# Fitting a helical minibinder to the loops of a DM13 domain

A surface of alanine, proline and exposed backbone gives a binder little to grip, and any charged groups beside it need either water or a suitable partner. This is the problem posed by a site on a DM13 domain-containing protein from Hyphomicrobiales. All structures and binding outcomes here are computed predictions, untested by experiment.

Target sequence: MDEEIVGRGSFVGASGHTMSGGFMIRQGSKEALLEVSSNFFFDGAPAPWWAFGRKDEFDRDTLFAKLEHETGAQRATIPASIRIADFDTVILWCRAADVLLGTGAIERV

Starting binder, 76 residues: GEFDFERYPEHVQYNLRFIRRETLRVAERGREELREYYERILRIREELREEEPEDREASDAVKEFIRQELEELERQ

Folding the sequences together gives this model.
């Protein structure tokens, strides 16, 4: 019982993209997990990466994992170096085009 | 002229069409913003090439496209 859900939310697309589905953030003793729900959908981009931000303001220093699948349940490890409490938004960022793909406002639990 | 996307493999064409769509979106904000975006993408694509080398072909093609677009913009 050493992991807990610390946040959750739903994605919306940005910059003309479609992105939807739910997520949860589980905090472990060191690392955390971004858990993307089975209803996840993203319409695609080259080099899509997970990060954090405040509202739509992306923090480049928080780029932590590539998006593995455009649809469906998946998980990404959030490194301990990222203080999740400093942010209010999960970001999907296109590194190849330097453009916001989508956001997920974090509802704290 | 126009940049010939059709001569590239499909995964490169995907990258080229993606970036073109984004450049059209940026252009709505003005010529100065578009110039700055072109210059930023050239820098980013060089850095990204070092970090994700398996995408080199697509990155090289996008840089070529962006250089041609920037040159055309500067002639106007």
């Amino acid at each position: 019982m050493d992991e807990e859900i610390v946040g959750r939310g739903s994605f919306v697309g940005a910059s003309g993209h479609t992105m939807s589905g739910g997520f949860m953030i589980r905090q472990g003793s060191k690392e955390a997990l971004l858990e993307v729900s089975s209803n996840f959908f993203f319409d695609g981009a080259p080099a899509p990466w997970w990060a954090f931000g405040r509202k739509d303001e992306f923090d480049r220093d928080t780029l932590f994992a590539k998006l593995e699948h455009e649809t469906g349940a998946q998980r990404a490890t959030i490194p301990a170096s990222i203080r999740i409490a400093d942010f209010d938004t999960v970001i999907l960022w296109c590194r190849a085009a330097d453009v916001l793909l989508g956001t997920g406002a974090i509802e704290r639990v | 002229g126009e940049f010939d996307f059709e001569r590239y493999p499909e995964h490169v064409q995907y990258n080229l069409r993606f970036i073109r769509r984004e450049t059209l979106r940026v252009a709505e904000r003005g010529r100065e913003e578009l110039r700055e975006y072109y210059e930023r993408i050239l820098r980013i694509r060089e850095e990204l090439r070092e970090e994700e080398p398996e995408d080199r072909e697509a990155s090289d093609a996008v840089k070529e496209f962006i250089r041609q677009e920037l040159e055309e913009l500067e002639r106007q």

Binder helix 1 lays Tyr14 and Phe18 against target Ala45 and Pro46. Helix 2 follows the target from Arg95 to Asp98, and the next binder loop reaches target Lys66. Each candidate mutates the best binder so far, called the template, and is compared with it.

## The alanine-rich loops

I'd call I41N+E54I a heavy loser in predicted binding. Binder Ile41 originally rests on target Ala97, and binder Glu54 grazes target Lys66, but the candidate has no reliable bound structure. An amide may be a poor partner for an alanine methyl group, although either mutation could be responsible.

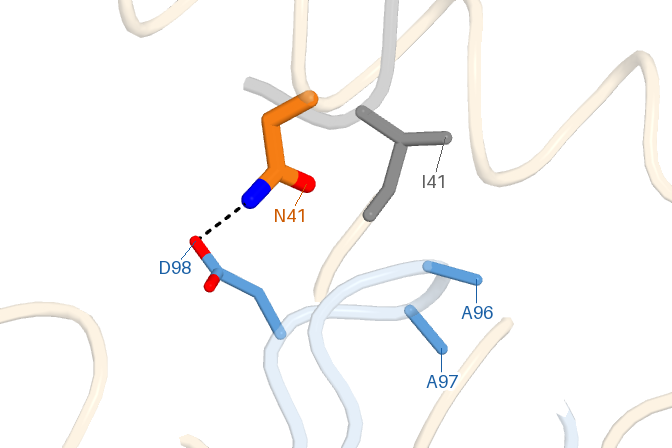
Binder mutation I41N, with the old side chain gray, the new one orange, and target Ala96, Ala97 and Asp98 blue. Only one of the repeated predictions is pictured each time, with dashes for its possible hydrogen bonds; the text counts only contacts that most of the models share.

For N15H+E50R, the computed verdict is stabilizing for binding. Binder His15 lies against target Pro46 as asparagine did, position 50 has no lasting contact in either form, and binder Leu48 loosens from target Arg95 and Ala96. A ring may suit proline better, but the contacts do not establish the cause. This candidate becomes the template.

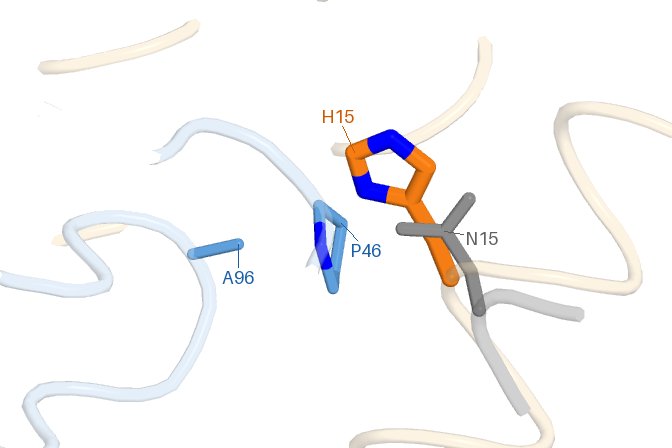
N15H beside target Pro46 and Ala96.

The F18M+R40G+E54K candidate loses a great deal of predicted affinity. Binder Phe18 spans target His17, Ala45, Pro46, Cys94 and Ala97; methionine keeps all but His17. Two salt bridges also disappear, from binder Arg40 to target Asp98 and from binder Glu54 to target Lys66. A new bridge from binder Glu47 to target Arg95 and renewed packing by binder Leu48 apparently cannot compensate.

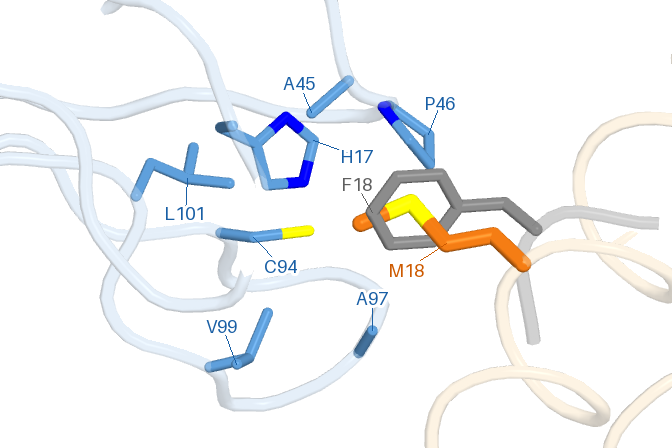
F18M among target His17, Ala45, Pro46, Cys94 and Ala97.

With Y14H+I19F, predicted binding goes down sharply. Binder Tyr14 covers target Ala45 and Pro46 and hydrogen-bonds to the Ala45 backbone, whereas the shorter histidine holds no steady contact. Binder Phe19 only brushes target Ala97, where isoleucine packed, and binder Arg45 loses its hydrogen bond to target Ala96. The fit to both loops seems to suffer.

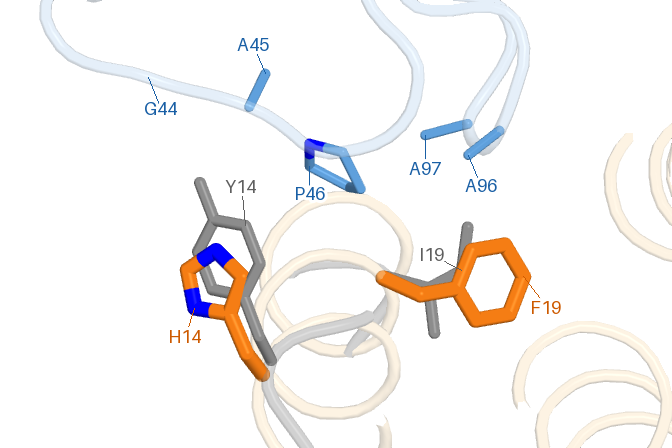
Y14H+I19F near target Ala45, Pro46, Ala96 and Ala97.

The modelled interface of F18M+I19K+E54Y is likely far worse than the template's. No dependable pose emerges, so only the old contacts offer clues. The mutations remove the binder's central aromatic ring, put a charge where isoleucine met target Ala97, and take away an acidic partner of target Lys66.

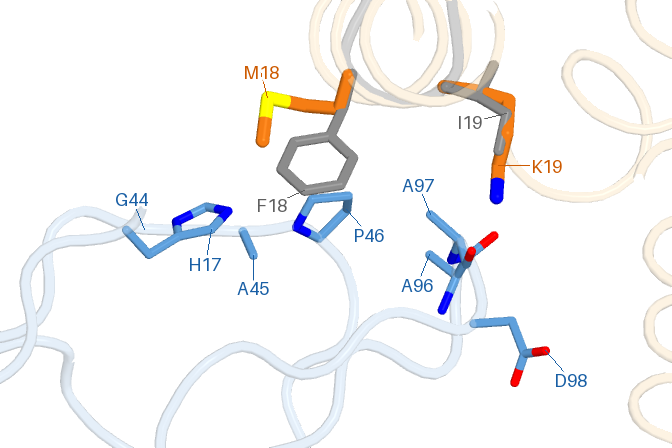
F18M+I19K laid onto the template's pose, near target His17, Ala45, Pro46 and Ala97.

The F18Y+R21Q+E54L candidate, set against the template, is predicted to be a much weaker binder. It cannot be placed with confidence. Binder Arg21 only skimmed target His17, so likelier causes are the hydroxyl added to the closely surrounded binder Phe18 and the loss of a carboxylate facing target Lys66.

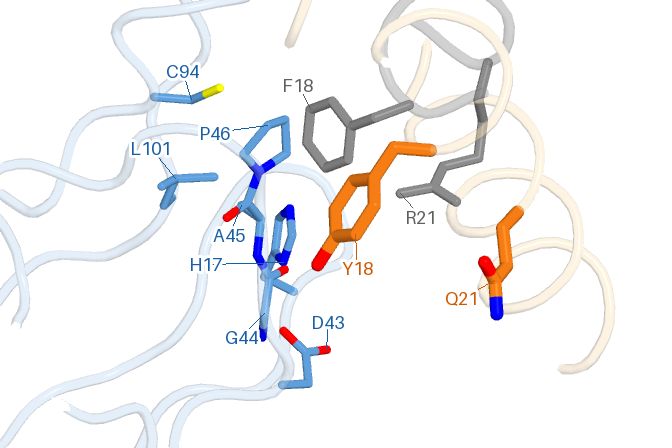
F18Y+R21Q near target His17, Ala45, Pro46 and Cys94.

## The charged rim

I'd expect L48K+E51M+E54P to be a loser for binding, by a wide margin. In the template, binder Glu51 pairs with target Arg95 and binder Glu54 with target Lys66. The candidate, which finds no convincing pose, removes both acids and puts lysine where leucine lightly touched target Arg95. This probably spoils the charge match, and proline may also disturb helix 3.

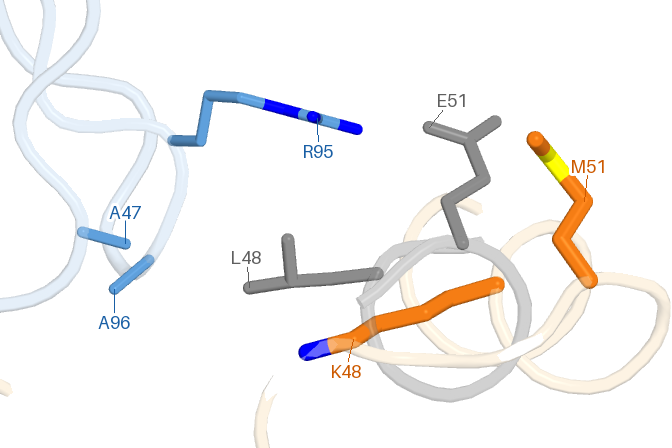
L48K+E51M laid onto the template's pose, beside target Ala47, Arg95 and Ala96.

For R25S+D55H, the predicted verdict is roughly neutral for binding. Binder position 25 gives up a faint contact with target Ser15, and position 55 trades a salt bridge to target Lys66 for a light touch on target Ala47. That bridge may be dispensable because binder Glu52 and Glu54 remain near the lysine. The template is unchanged.

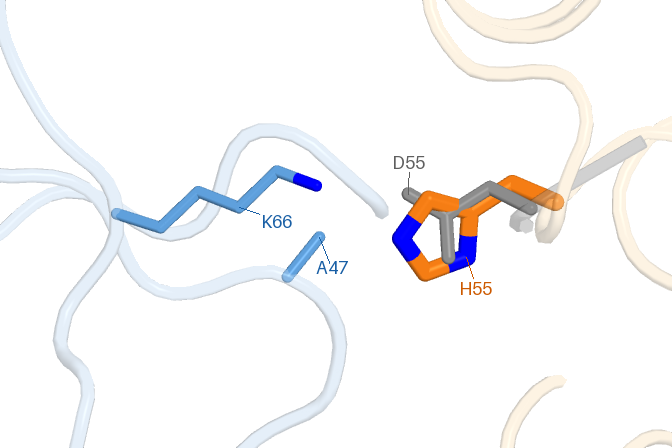
D55H beside target Ala47 and Lys66.

The I44A+E72A candidate gains predicted affinity. Binder Ala44 still meets target Asp98, and binder Arg40 adds a hydrogen bond to that residue's backbone, though binder Glu22 eases off target Val99. Binder position 72 has no steady contact before or after. The smaller side chain at 44 may let helix 2 settle closer, but it is not tested alone. Both mutations enter the template.

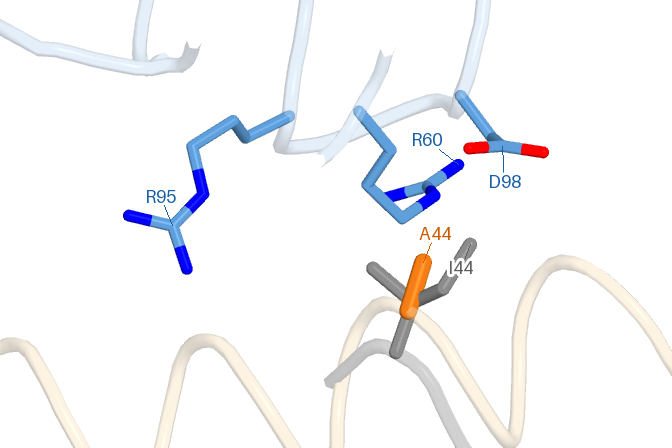
I44A near target Arg60, Arg95 and Asp98.

## The helix faces around the target loops

With I19T+E22V+R25D, predicted binding goes up. Binder Thr19 lightly touches target Ala96 and Ala97, where isoleucine packed against Ala97. Binder Val22, like the glutamate before it, just reaches target Ala97 and Val99, and position 25 stays out of steady contact. No firm new interaction explains the gain. All three mutations are carried forward.

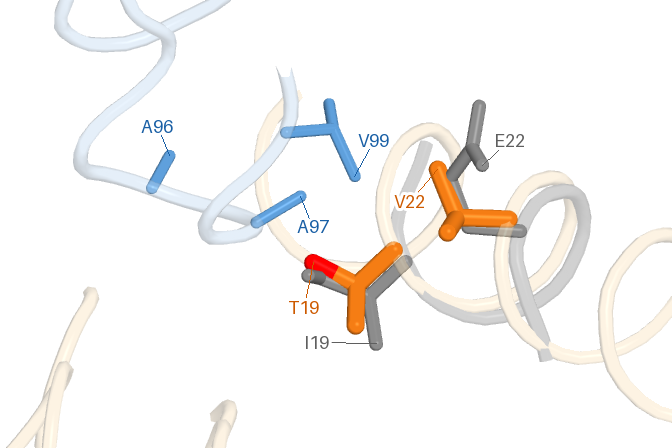
I19T+E22V beside target Ala96, Ala97 and Val99.

The computed interface of H15Y+L48K is likely worse than the template's. Binder Tyr15 extends its contacts from target Pro46 to Ala47 and Ala96, but binder Lys48 loses leucine's packing on target Arg95, perhaps through charge repulsion. Binder Ala44 also leaves target Asp98, and binder Glu54 leaves target Lys66. More contact at one position need not improve the whole.

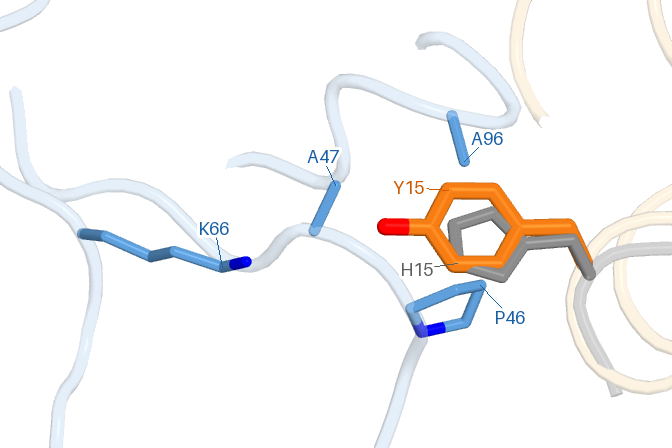
H15Y near target Pro46, Ala47, Lys66 and Ala96.

Set against the template, F18P+E47D+E51K is a far weaker binder in the prediction. Of binder Phe18's partners, proline keeps only target Pro46, and it lacks the backbone NH that a helix uses. Binder Lys51 lies on target Trp49 instead of pairing with target Arg95. Binder Asp47 takes up a bridge to that arginine, which Glu47 only grazed, but this seems insufficient.

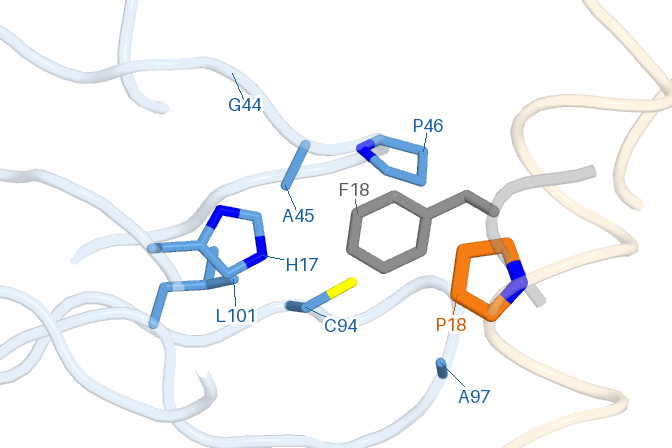
F18P among target His17, Ala45, Pro46, Cys94 and Ala97.

I'd call T19I+L48V a severe loser for modelled binding. Binder Ile19 regains its packing on target Ala97, and binder Val48 still meets target Arg95, while binder Glu52 slips off target Trp49. These modest changes do not explain so large a drop, although valine's lower preference for helices may contribute.

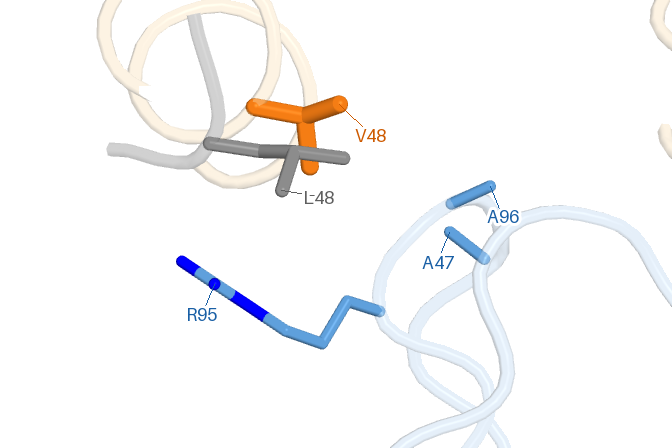
L48V beside target Ala47, Arg95 and Ala96.

## The exposed target backbone

For R40Y+I41R, the computed verdict is strongly destabilizing for binding. Binder Arg40 holds target Asp98 through packing, a salt bridge and a backbone hydrogen bond, and tyrosine cannot supply its charge. The new arginine replaces binder Ile41, whose nonpolar seat on target Ala97 probably suits it poorly. No trustworthy bound arrangement results.

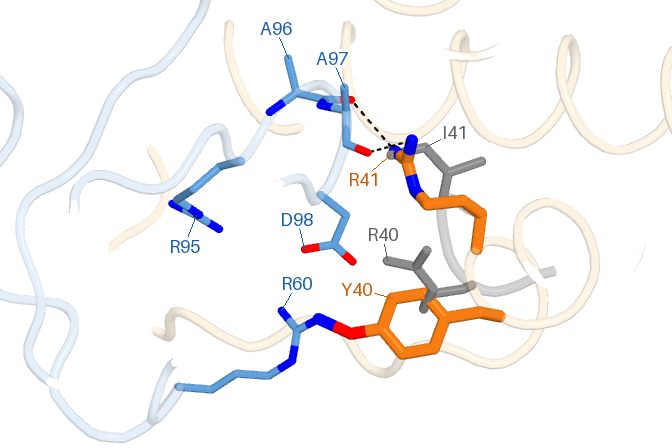
R40Y+I41R near target Arg95, Ala96, Ala97 and Asp98.

The E36A+R45S candidate roughly keeps its predicted affinity. Binder Arg45 packs against target Ala96 and hydrogen-bonds to its backbone, while serine scarcely reaches it. Binder His15 now packs on that alanine, which may offset the loss, and position 36 has no steady contact either way. Neither mutation is retained.

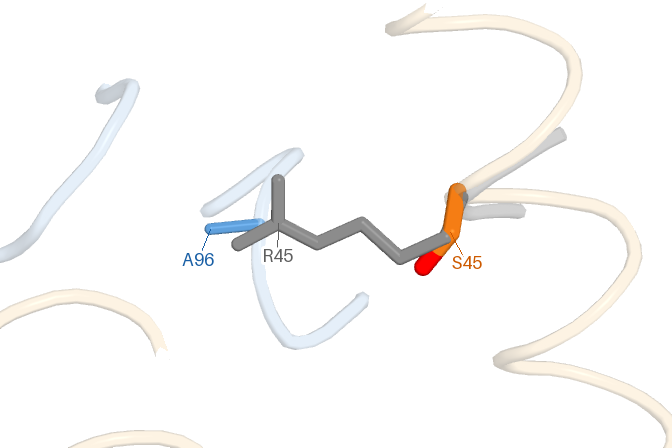
R45S beside target Ala96.

With T19I+R45K, binding is predicted to go down. Binder Lys45 preserves arginine's packing and backbone hydrogen bond at target Ala96, and binder Ile19 meets target Ala96 and Ala97 more fully than threonine does. The contacts leave the loss unexplained. Both candidates that restore Ile19 fare worse, however, which hints that this template prefers threonine.

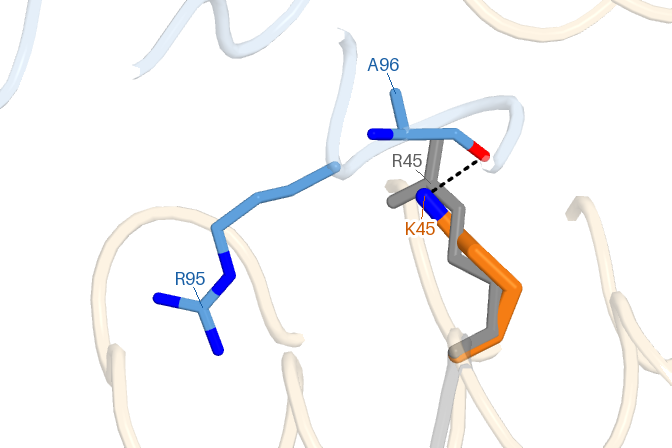
R45K beside target Arg95 and Ala96.

The predicted interface of I41M+L48H is likely much worse than the template's. Binder Met41 adds target Ala96 to isoleucine's contact with Ala97, and binder position 48 shifts from target Arg95 to Ala96. Farther along, binder Glu52 loses target Trp49, and binder Glu54 loses its bridge to target Lys66. Repacking helix 2 may displace the acidic segment that follows it.

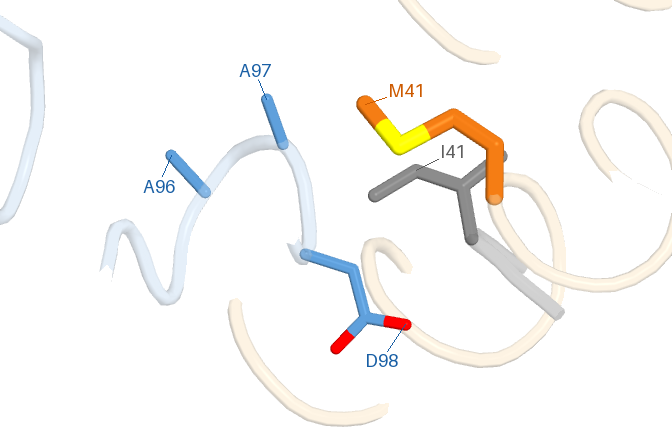
I41M beside target Ala96, Ala97 and Asp98.

Compared with the template, Y14I+F18V+E52F is expected to bind far more weakly. Binder Ile14 loses tyrosine's hold on target Ala45 and Pro46, and binder Val18 retains only target Pro46. Binder Phe52 still rests on target Trp49 but cannot form glutamate's salt bridge to target Lys66. The branched side chains seem too short to replace the two rings, despite added packing of binder Val22 on target Val99.

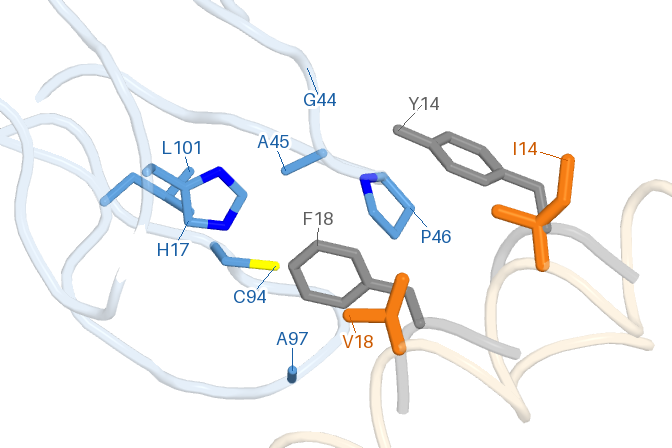
Y14I+F18V near target His17, Ala45, Pro46, Cys94 and Ala97.

## The whole interface

The best design combines N15H+E50R, I44A+E72A and I19T+E22V+R25D. Its predicted binding is far better than that of the starting binder, and its interface is modelled with confidence.

Final sequence: GEFDFERYPEHVQYHLRFTRRVTLDVAERGREELREYYERILRAREELRREEPEDREASDAVKEFIRQELEALERQ

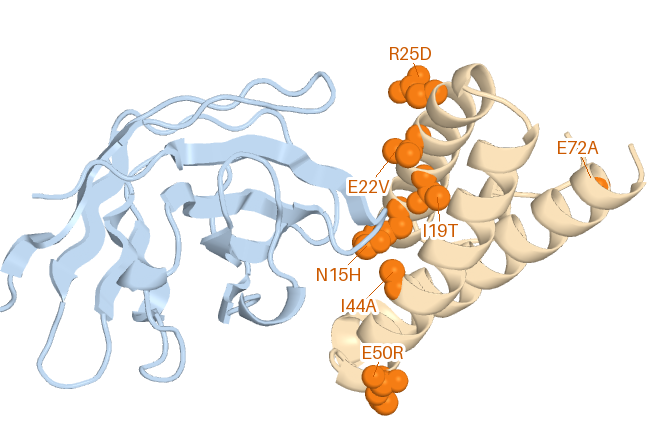
The final complex, with the target pale blue, the binder pale orange, and side chains that differ from the start as orange spheres.

Because every candidate carries several mutations, preferences at single positions remain inferences. On binder helix 1, the predictions favor two aromatic residues: Tyr14 to reach the backbone of target Ala45, and Phe18 to span the patch formed by target His17, Ala45, Pro46, Cys94 and Ala97. Binder His15 and the small Thr19 suit the margins of this patch.

On helix 2, they favor nonpolar Ile41 against target Ala97, Leu48 against target Arg95, and positive Arg40 with small Ala44 at target Asp98. Binder Tyr37 hydrogen-bonds to the backbone of target Ala97 but is never varied, while binder Arg45 appears replaceable by serine. At the rim, they favor acids: binder Glu51 for target Arg95, and binder Glu52 and Glu54 for target Lys66.

The predictions argue against replacing the binder's Tyr14 or Phe18, putting polar or charged groups at 41 or 48, and removing the charges at 40, 51, 52 or 54. They favor a binder that covers the small nonpolar loop residues with rings, hydrogen-bonds to the exposed backbone, and meets the flanking charges with their opposites.